Shaping an antibody Fv against a Rho termination factor N-terminal domain-containing protein

The target, from Marinilactibacillus psychrotolerans: MEDKQYVAVEYFRDMEDENTEYDFGTIYPREGVDVPEERIQSLLTGKNRRNKKMIMEIKRLDPKLSKEEELEALKVDELKELAEQKEVEYDSKTTKPQLIKALLEAKE

The starting heavy and light chains, each numbered sequentially: VH: EVQLVESGGGLVQPGGSLRLSCAASGFTVSDNAIHWVRQAPGKGLEWVGALFPTGSTSYNSNLKSRFTISRDTSKNTVYLQMNSLRAEDTAVYYCARSGGLFFDYYFDYWGQGTLVTVSS VL: DIQMTQSPSSLSASVGDRVTITCRASESIEDDLSWYQQKPGKAPKLLIYNANNLQSGVPSRFSGSGSGTDFTLTISSLQPEDFATYYCKQEWMAPFTFGQGTKVEIK

The two are predicted to dock like this:
Amino acid sequence: MEDKQYVAVEYFRDMEDENTEYDFGTIYPREGVDVPEERIQSLLTGKNRRNKKMIMEIKRLDPKLSKEEELEALKVDELKELAEQKEVEYDSKTTKPQLIKALLEAKE
Amino acid sequence: EVQLVESGGGLVQPGGSLRLSCAASGFTVSDNAIHWVRQAPGKGLEWVGALFPTGSTSYNSNLKSRFTISRDTSKNTVYLQMNSLRAEDTAVYYCARSGGLFFDYYFDYWGQGTLVTVSS
Amino acid sequence: DIQMTQSPSSLSASVGDRVTITCRASESIEDDLSWYQQKPGKAPKLLIYNANNLQSGVPSRFSGSGSGTDFTLTISSLQPEDFATYYCKQEWMAPFTFGQGTKVEIK
């Protein structure tokens, strides 16, 4: 039985968990912490003060994955949603590798 | 109407303990973060710590070994337990509420405060 | 910890004056800044949240501006009931920290 896995897609600090810092690509939650499902949904959906999706689900997660490997695990539609949120430009000709490269170069 | 009412302040000797209460009405205390803020006489405001809806706590690092925040949901009340009190802990202690959304930590309602005096 | 520095520490003004109070953060706090008014012997009262949003019931002569590190509270036409001490607070990172306060006195 596999637990759901999440990765941060925006920078934030969790002041309700010891100021834990989550940079882009950091696994959420940190090891050893349980968070309420309500918190997960707030961060996934953008129903929070920042009006942003702060985490995304990754169906296969390895703590040693690089940022690029984490982005490769996302579907193209998910990458496009992230690009729009981060104001990264793309068009109908943009390939998945090109989109991932642009996201890796984007400011966090 | 949302209200917060502090109580339990008073005169205490150095090394002593006090428990302050923050009684909430007009909302369920576990739906919001509740914060403690103190103000020494003639001085500014200092955040002491908070109890979040999840039950987790955060403290100003200068105070956390001596102060503990808890709640009793059946009484709709948050507590500040203060131990090993020192003269510099003399202050008015306020409780304050912040919103229920994650990242939402401005204080929309405050209690009237309760005075703690730590003196020989 | 994030340090919040208010300027000025005190000011004297007349009814009708435009009053400006500044708050500077030691690092970027985006717009996670709130402003409070405190009268002697009373609890603080929220004026402005999220840097520039007016709290319900607060007169429209109060406004907030800024983002990042530099923030301003403005009272467009000072009224007799506005003589108080004003505090900014950052809520970007715990511990949440207040500025040292700005006392506004009648001239």

All structures and binding effects here are predictions from computer-modelled interfaces, not measurements.

Would ordering light p.Ala94Leu be expected to give me a better binder? No, a roughly equivalent one, so the starting design stays. In CDR-L3, both side chains rest on target Met15. A backbone hydrogen bond to target Asn19 disappears while light Trp92 gains one to target Arg13, perhaps an even trade.

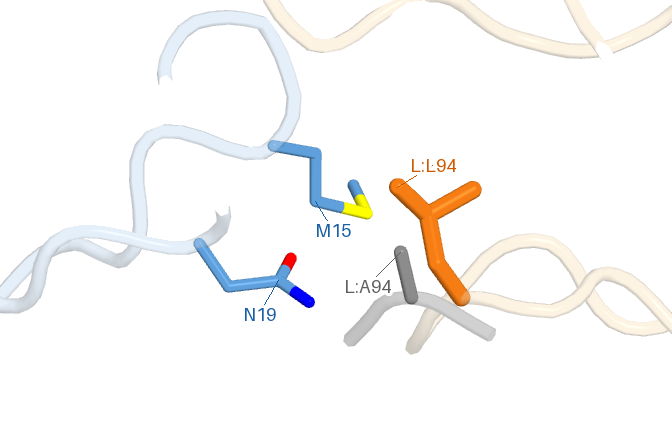
Light p.Ala94Leu by target Met15 and Asn19, with the old side chain gray, the new orange and the target blue. Each close-up shows one of several predicted models, with close polar atoms joined by dashes; the discussion ignores those that don't recur across predictions.

If heavy p.Phe52Lys were made, would you predict stronger or weaker binding? Much weaker. This CDR-H2 ring lies against target Met15 and Glu16, and with lysine the complex cannot be modelled reliably. Despite the nearby acid, a broad nonpolar surface seems more useful here than a positive charge.

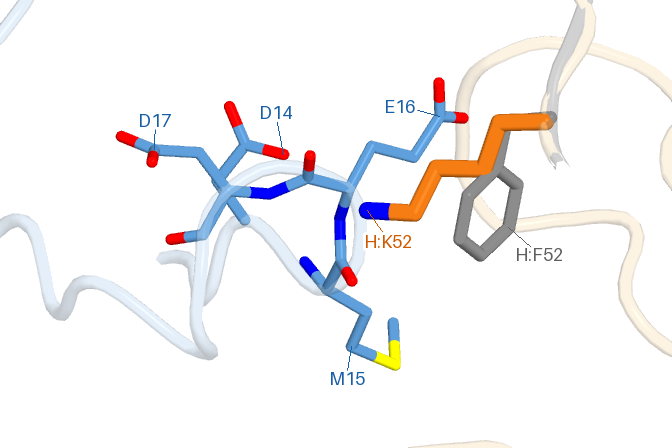
Heavy p.Phe52Lys laid onto the earlier pose, with target Asp14, Met15, Glu16 and Asp17.

What affinity change is expected for heavy p.Ser56Lys/heavy p.Phe103Tyr/light p.Trp92Val? A large decrease. Originally, Ser56 in CDR-H2 hydrogen-bonds to the backbone of target Glu16, and Trp92 in CDR-L3 touches target Tyr11 and Arg50. Phe103 in CDR-H3 nestles among target Phe12, Leu43, Asn48, Arg49, Arg50 and Met54. The variant has no dependable pose, and any of the mutations could be responsible.

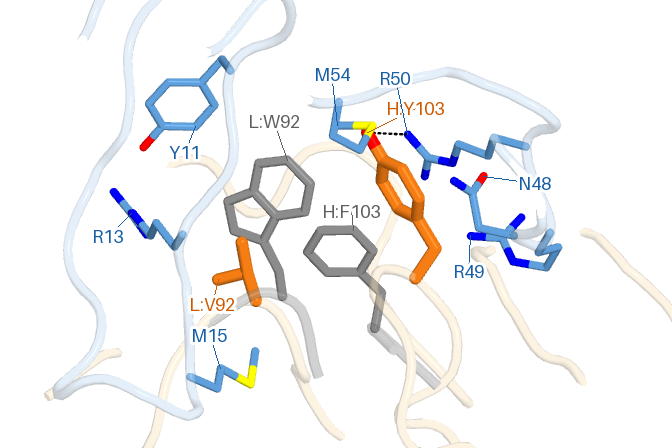
Heavy p.Phe103Tyr/light p.Trp92Val near target Tyr11, Arg13, Arg50 and Met54.

Is heavy p.Phe52Leu/p.Leu101Pro/p.Phe103Leu predicted to be a better binder? No, a far worse one, with no clear placement on the target. Two well-packed rings shrink, and proline constrains CDR-H3 where Leu101 only grazed target Lys47 and Arg49. Either lost packing or altered loop shape might explain it.

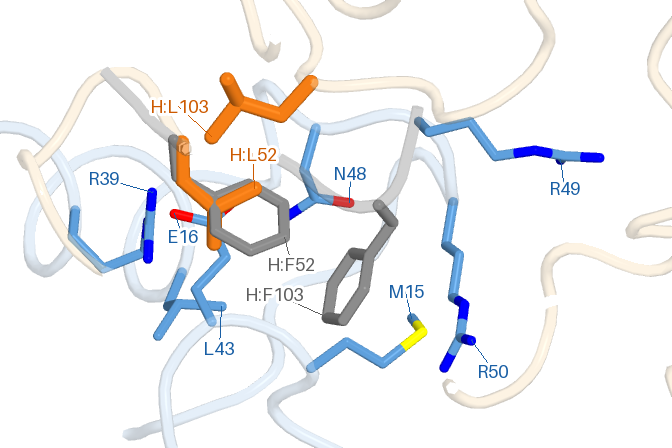
Heavy p.Phe52Leu/p.Phe103Leu laid onto the earlier pose, near target Met15, Glu16, Leu43 and Arg50.

Would heavy p.Ala33Pro make predicted binding stronger or weaker? Neither; it is comparable to before and is not kept. Neither residue makes lasting contact with the target from this CDR-H1 position, which appears to tolerate proline's rigidity.

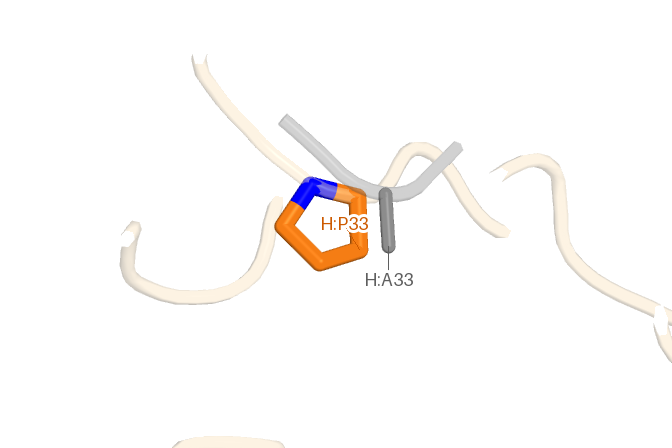
Heavy p.Ala33Pro, with no target residue close enough to draw.

How is affinity expected to change with heavy p.Phe103Asp/p.Tyr105Leu? It decreases, and the pose becomes uncertain. Aspartate brings a charge to the partly hydrophobic pocket of Phe103. Further along CDR-H3, Tyr105 leaned on target Met15 and hydrogen-bonded to Glu16, and leucine has no hydroxyl to offer. Both could contribute.

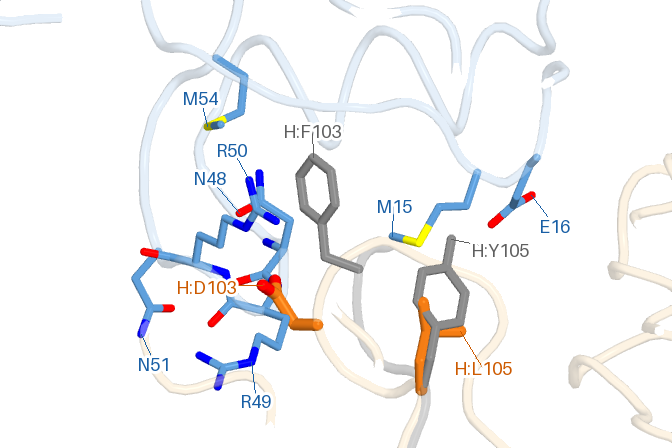
Heavy p.Phe103Asp/p.Tyr105Leu laid onto the earlier pose, near target Met15, Glu16, Arg50 and Met54.

Should I expect a better binder from heavy p.Ser56Ala/p.Asp104Tyr? No, a much worse one, whose binding mode is unresolved. Alanine lacks the hydroxyl that probably bonded to the backbone of target Glu16. Tyrosine replaces a CDR-H3 acid lying against target Arg49, adding bulk and removing a complementary charge. This round cannot separate the two effects.

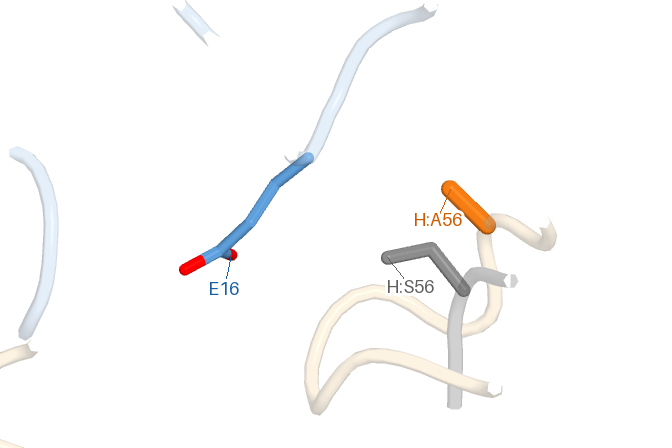
Heavy p.Ser56Ala beside target Glu16.

With heavy p.Phe103Arg, would you call the modelled binding stronger or weaker? Far weaker. This mutation alone leaves no convincing complex. Arginine probably substitutes poorly for a ring against target Phe12, Leu43 and Met54, and it brings positive charge toward target Arg49 and Arg50.

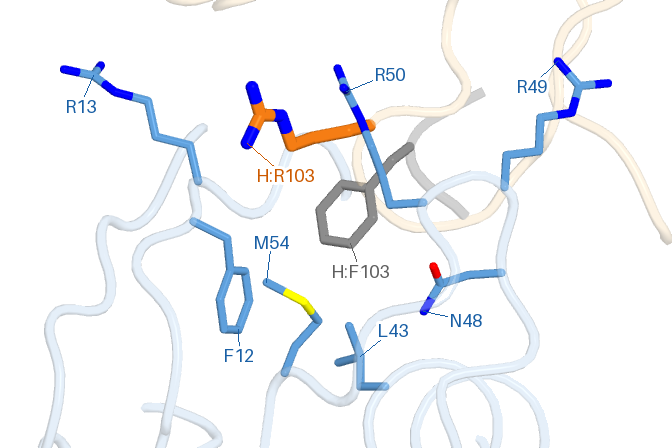
Heavy p.Phe103Arg among target Phe12, Leu43, Arg49, Arg50 and Met54.

What is the expected affinity change for heavy p.Phe52Ala/p.Ser56Tyr? A decrease. Alanine removes the ring covering target Met15 and Glu16, while bulky tyrosine replaces the serine bonded to Glu16. The new contacts are uncertain, but moving the aromatic ring along CDR-H2 apparently does not preserve the fit.

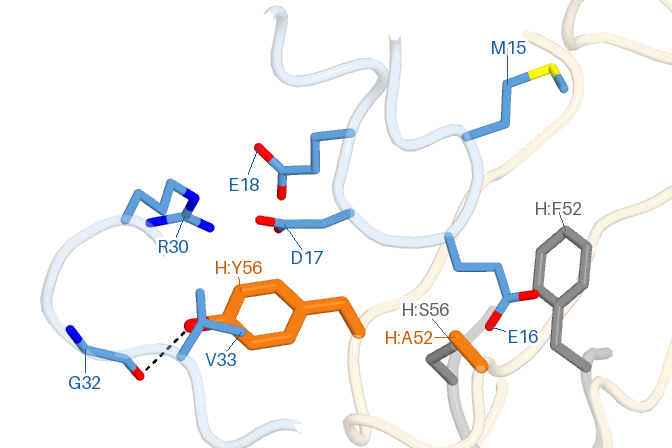
Heavy p.Phe52Ala/p.Ser56Tyr near target Met15, Glu16, Asp17 and Glu18.

Would ordering heavy p.Ala33Pro/p.Thr54Ser/p.Phe102Val give me a better predicted binder? Yes, and this becomes the best design so far. In CDR-H3, Phe102 touched target Asp14, Glu16, Arg39 and Leu43. The smaller valine meets Arg39 and Ser42 and keeps the backbone-to-backbone hydrogen bond with Arg49. Ser54 in CDR-H2 retains threonine's contact with target Pro36, and Pro33 just brushes target Glu16.

Heavy Tyr105 now also packs against that glutamate, so trimming bulk may let the loops settle better. Proline alone was neutral, but no single mutation can be credited.

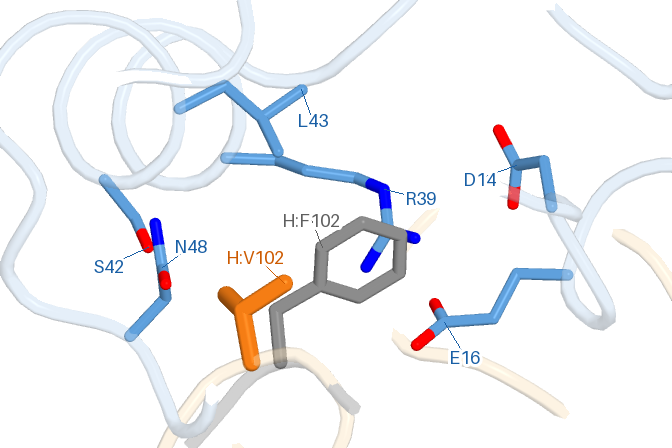
Heavy p.Phe102Val with target Asp14, Glu16, Arg39, Ser42 and Leu43.

If light p.Trp92Tyr were added, would predicted binding be stronger or weaker? Stronger, so it is carried forward. Tryptophan, which by now packs against target Arg13, gives way to a tyrosine that makes a backbone hydrogen bond with that residue. Heavy Val102 gains contact with target Asn48, while heavy Phe103 loses its contact with Arg49. The smaller aromatic ring may allow a better seating.

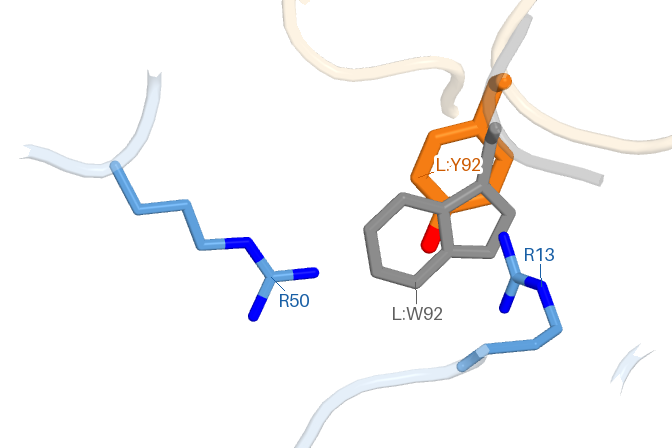
Light p.Trp92Tyr near target Arg13 and Arg50.

What should heavy p.Phe103Val do to computed affinity? Lower it sharply, leaving no trustworthy pose. Valine is hydrophobic but probably too short to span target Phe12, Leu43, Asn48, Arg50 and Met54 as the ring does. Shape seems to matter here as well as nonpolar character.

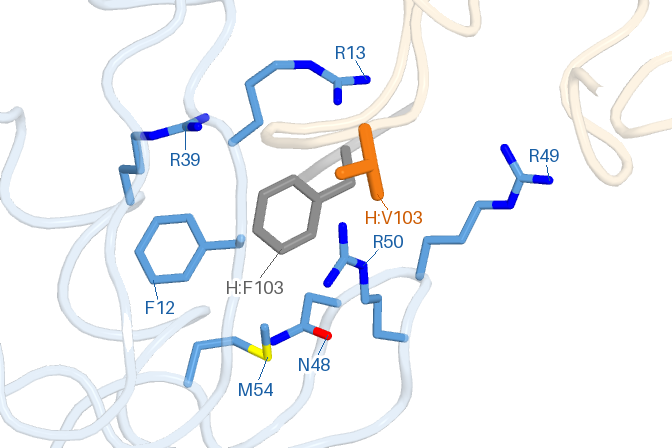
Heavy p.Phe103Val laid onto the earlier pose, near target Phe12, Asn48, Arg50 and Met54.

Is heavy p.Ser54Leu/p.Asp104Gln expected to beat the best design so far? No, it is worse. Leucine still touches target Pro36 and glutamine still touches target Arg49, but the salt bridge Asp104 had formed with Arg49 is gone. Heavy Leu101 and Val102 lose contact with target Arg49 and Asn48 respectively, although heavy Phe103 regains Arg49. The missing charge is a plausible cause, but leucine may share the blame.

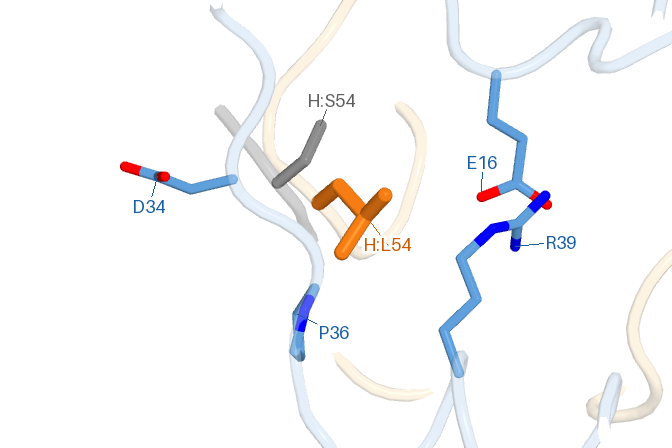
Heavy p.Ser54Leu near target Glu16, Asp34, Pro36 and Arg39.

Would you predict heavy p.Pro33Ser/p.Phe52Lys/p.Tyr105Arg to bind more strongly or more weakly? Much more weakly, with no settled pose. Serine replaces a proline at the fringe of target Glu16, and both rings against target Met15 and Glu16 become flexible, positive side chains. Lys52 was very damaging alone, so this says little about the other mutations.

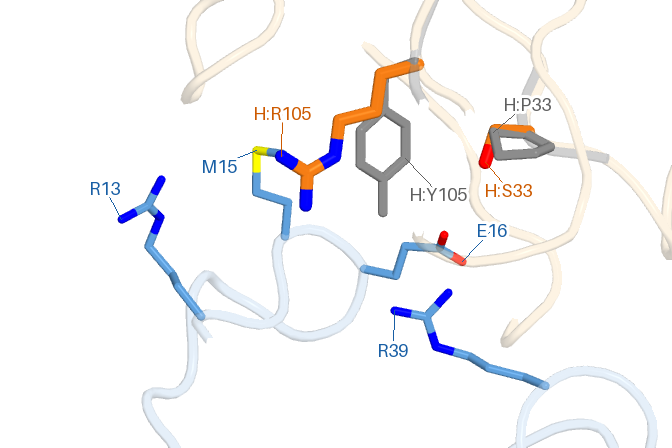
Heavy p.Pro33Ser/p.Tyr105Arg laid onto the earlier pose, near target Met15, Glu16 and Arg39.

What affinity change is predicted for heavy p.Ser56Arg/light p.Ala94Leu? An increase, and both mutations are kept. Arginine gives up serine's bond to the backbone of target Glu16, but lies against Asp17 and forms salt bridges with Asp17 and Glu18, despite the positive target Arg30 nearby. Leucine packs against target Met15, which alanine by now scarcely reached. Since leucine alone was neutral in the starting design, the salt bridges are the likelier explanation, though they were not tested separately.

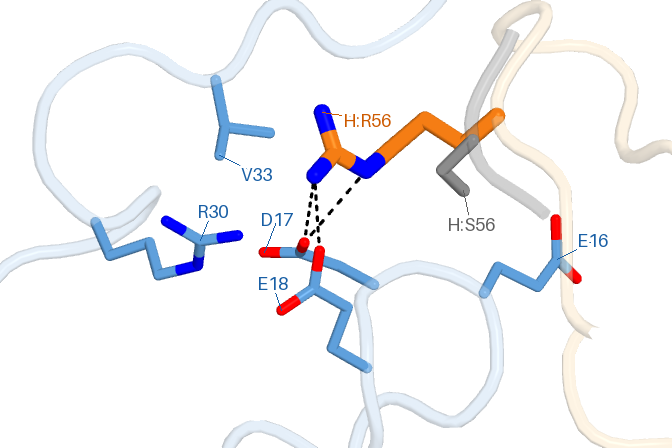
Heavy p.Ser56Arg with target Glu16, Asp17, Glu18 and Arg30.

Would ordering heavy p.Arg56Lys/heavy p.Tyr105Asp/light p.Tyr92Trp be expected to give me a better binder? No, a far worse one. Lysine loses both salt bridges and instead hydrogen-bonds to the backbone of target Asp34. Aspartate keeps contact with target Met15 but not Glu16, which may repel it. Tryptophan rests on target Tyr11 and Arg13 without tyrosine's backbone bond.

New hydrogen bonds from heavy Ser54 to target Glu16 and light Leu94 to target Asn19 apparently do not compensate. The share of each mutation is unknown.

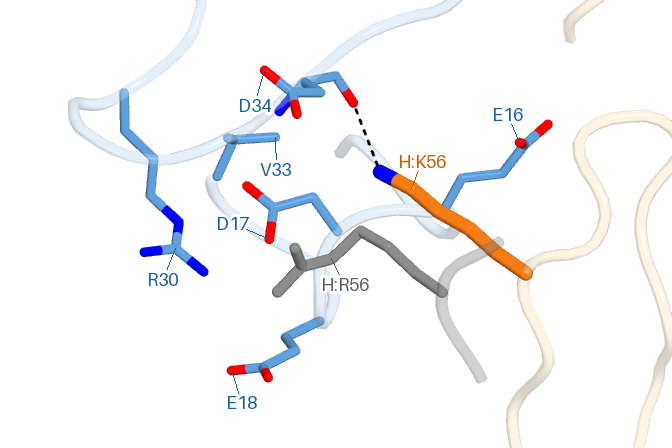
Heavy p.Arg56Lys near target Asp17, Glu18, Arg30 and Asp34.

Which design is best overall? The one carrying heavy p.Ala33Pro/p.Thr54Ser/p.Ser56Arg/p.Phe102Val and light p.Trp92Tyr/p.Ala94Leu. It has a confidently modelled interface and is predicted to bind far better than the start.

Its sequences: VH: EVQLVESGGGLVQPGGSLRLSCAASGFTVSDNPIHWVRQAPGKGLEWVGALFPSGRTSYNSNLKSRFTISRDTSKNTVYLQMNSLRAEDTAVYYCARSGGLVFDYYFDYWGQGTLVTVSS VL: DIQMTQSPSSLSASVGDRVTITCRASESIEDDLSWYQQKPGKAPKLLIYNANNLQSGVPSRFSGSGSGTDFTLTISSLQPEDFATYYCKQEYMLPFTFGQGTKVEIK

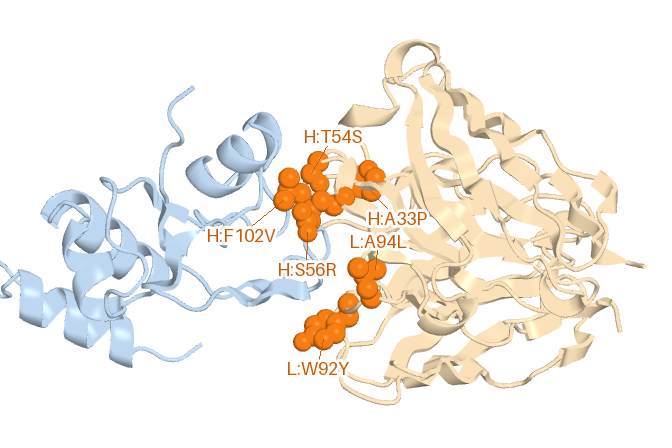
The final complex, with the target pale blue, the binder pale orange and the changed side chains as orange spheres.

What does this target want from a binder? The predictions favor phenylalanine at heavy 103, against target Phe12, Leu43 and Met54, and at heavy 52, beside target Glu16. They also favor heavy Tyr105 and light Leu94 and Phe96 around target Met15, with the tyrosine bonding to Glu16, and light Tyr92 at target Arg13.

The favored charges are complementary: heavy Asp104 and light Asp32 pair with target Arg49, which also hydrogen-bonds to light Asn50, while heavy Arg56 reaches target Asp17 and Glu18. Modest side chains appear to suit heavy 54 and 102, although the evidence comes from combined mutations.

The clearest things to avoid are lysine at heavy 52 and arginine or valine at heavy 103. Every variant that replaced heavy Phe52, Phe103, Asp104 or Tyr105 was predicted to bind worse, though the last two were never changed alone.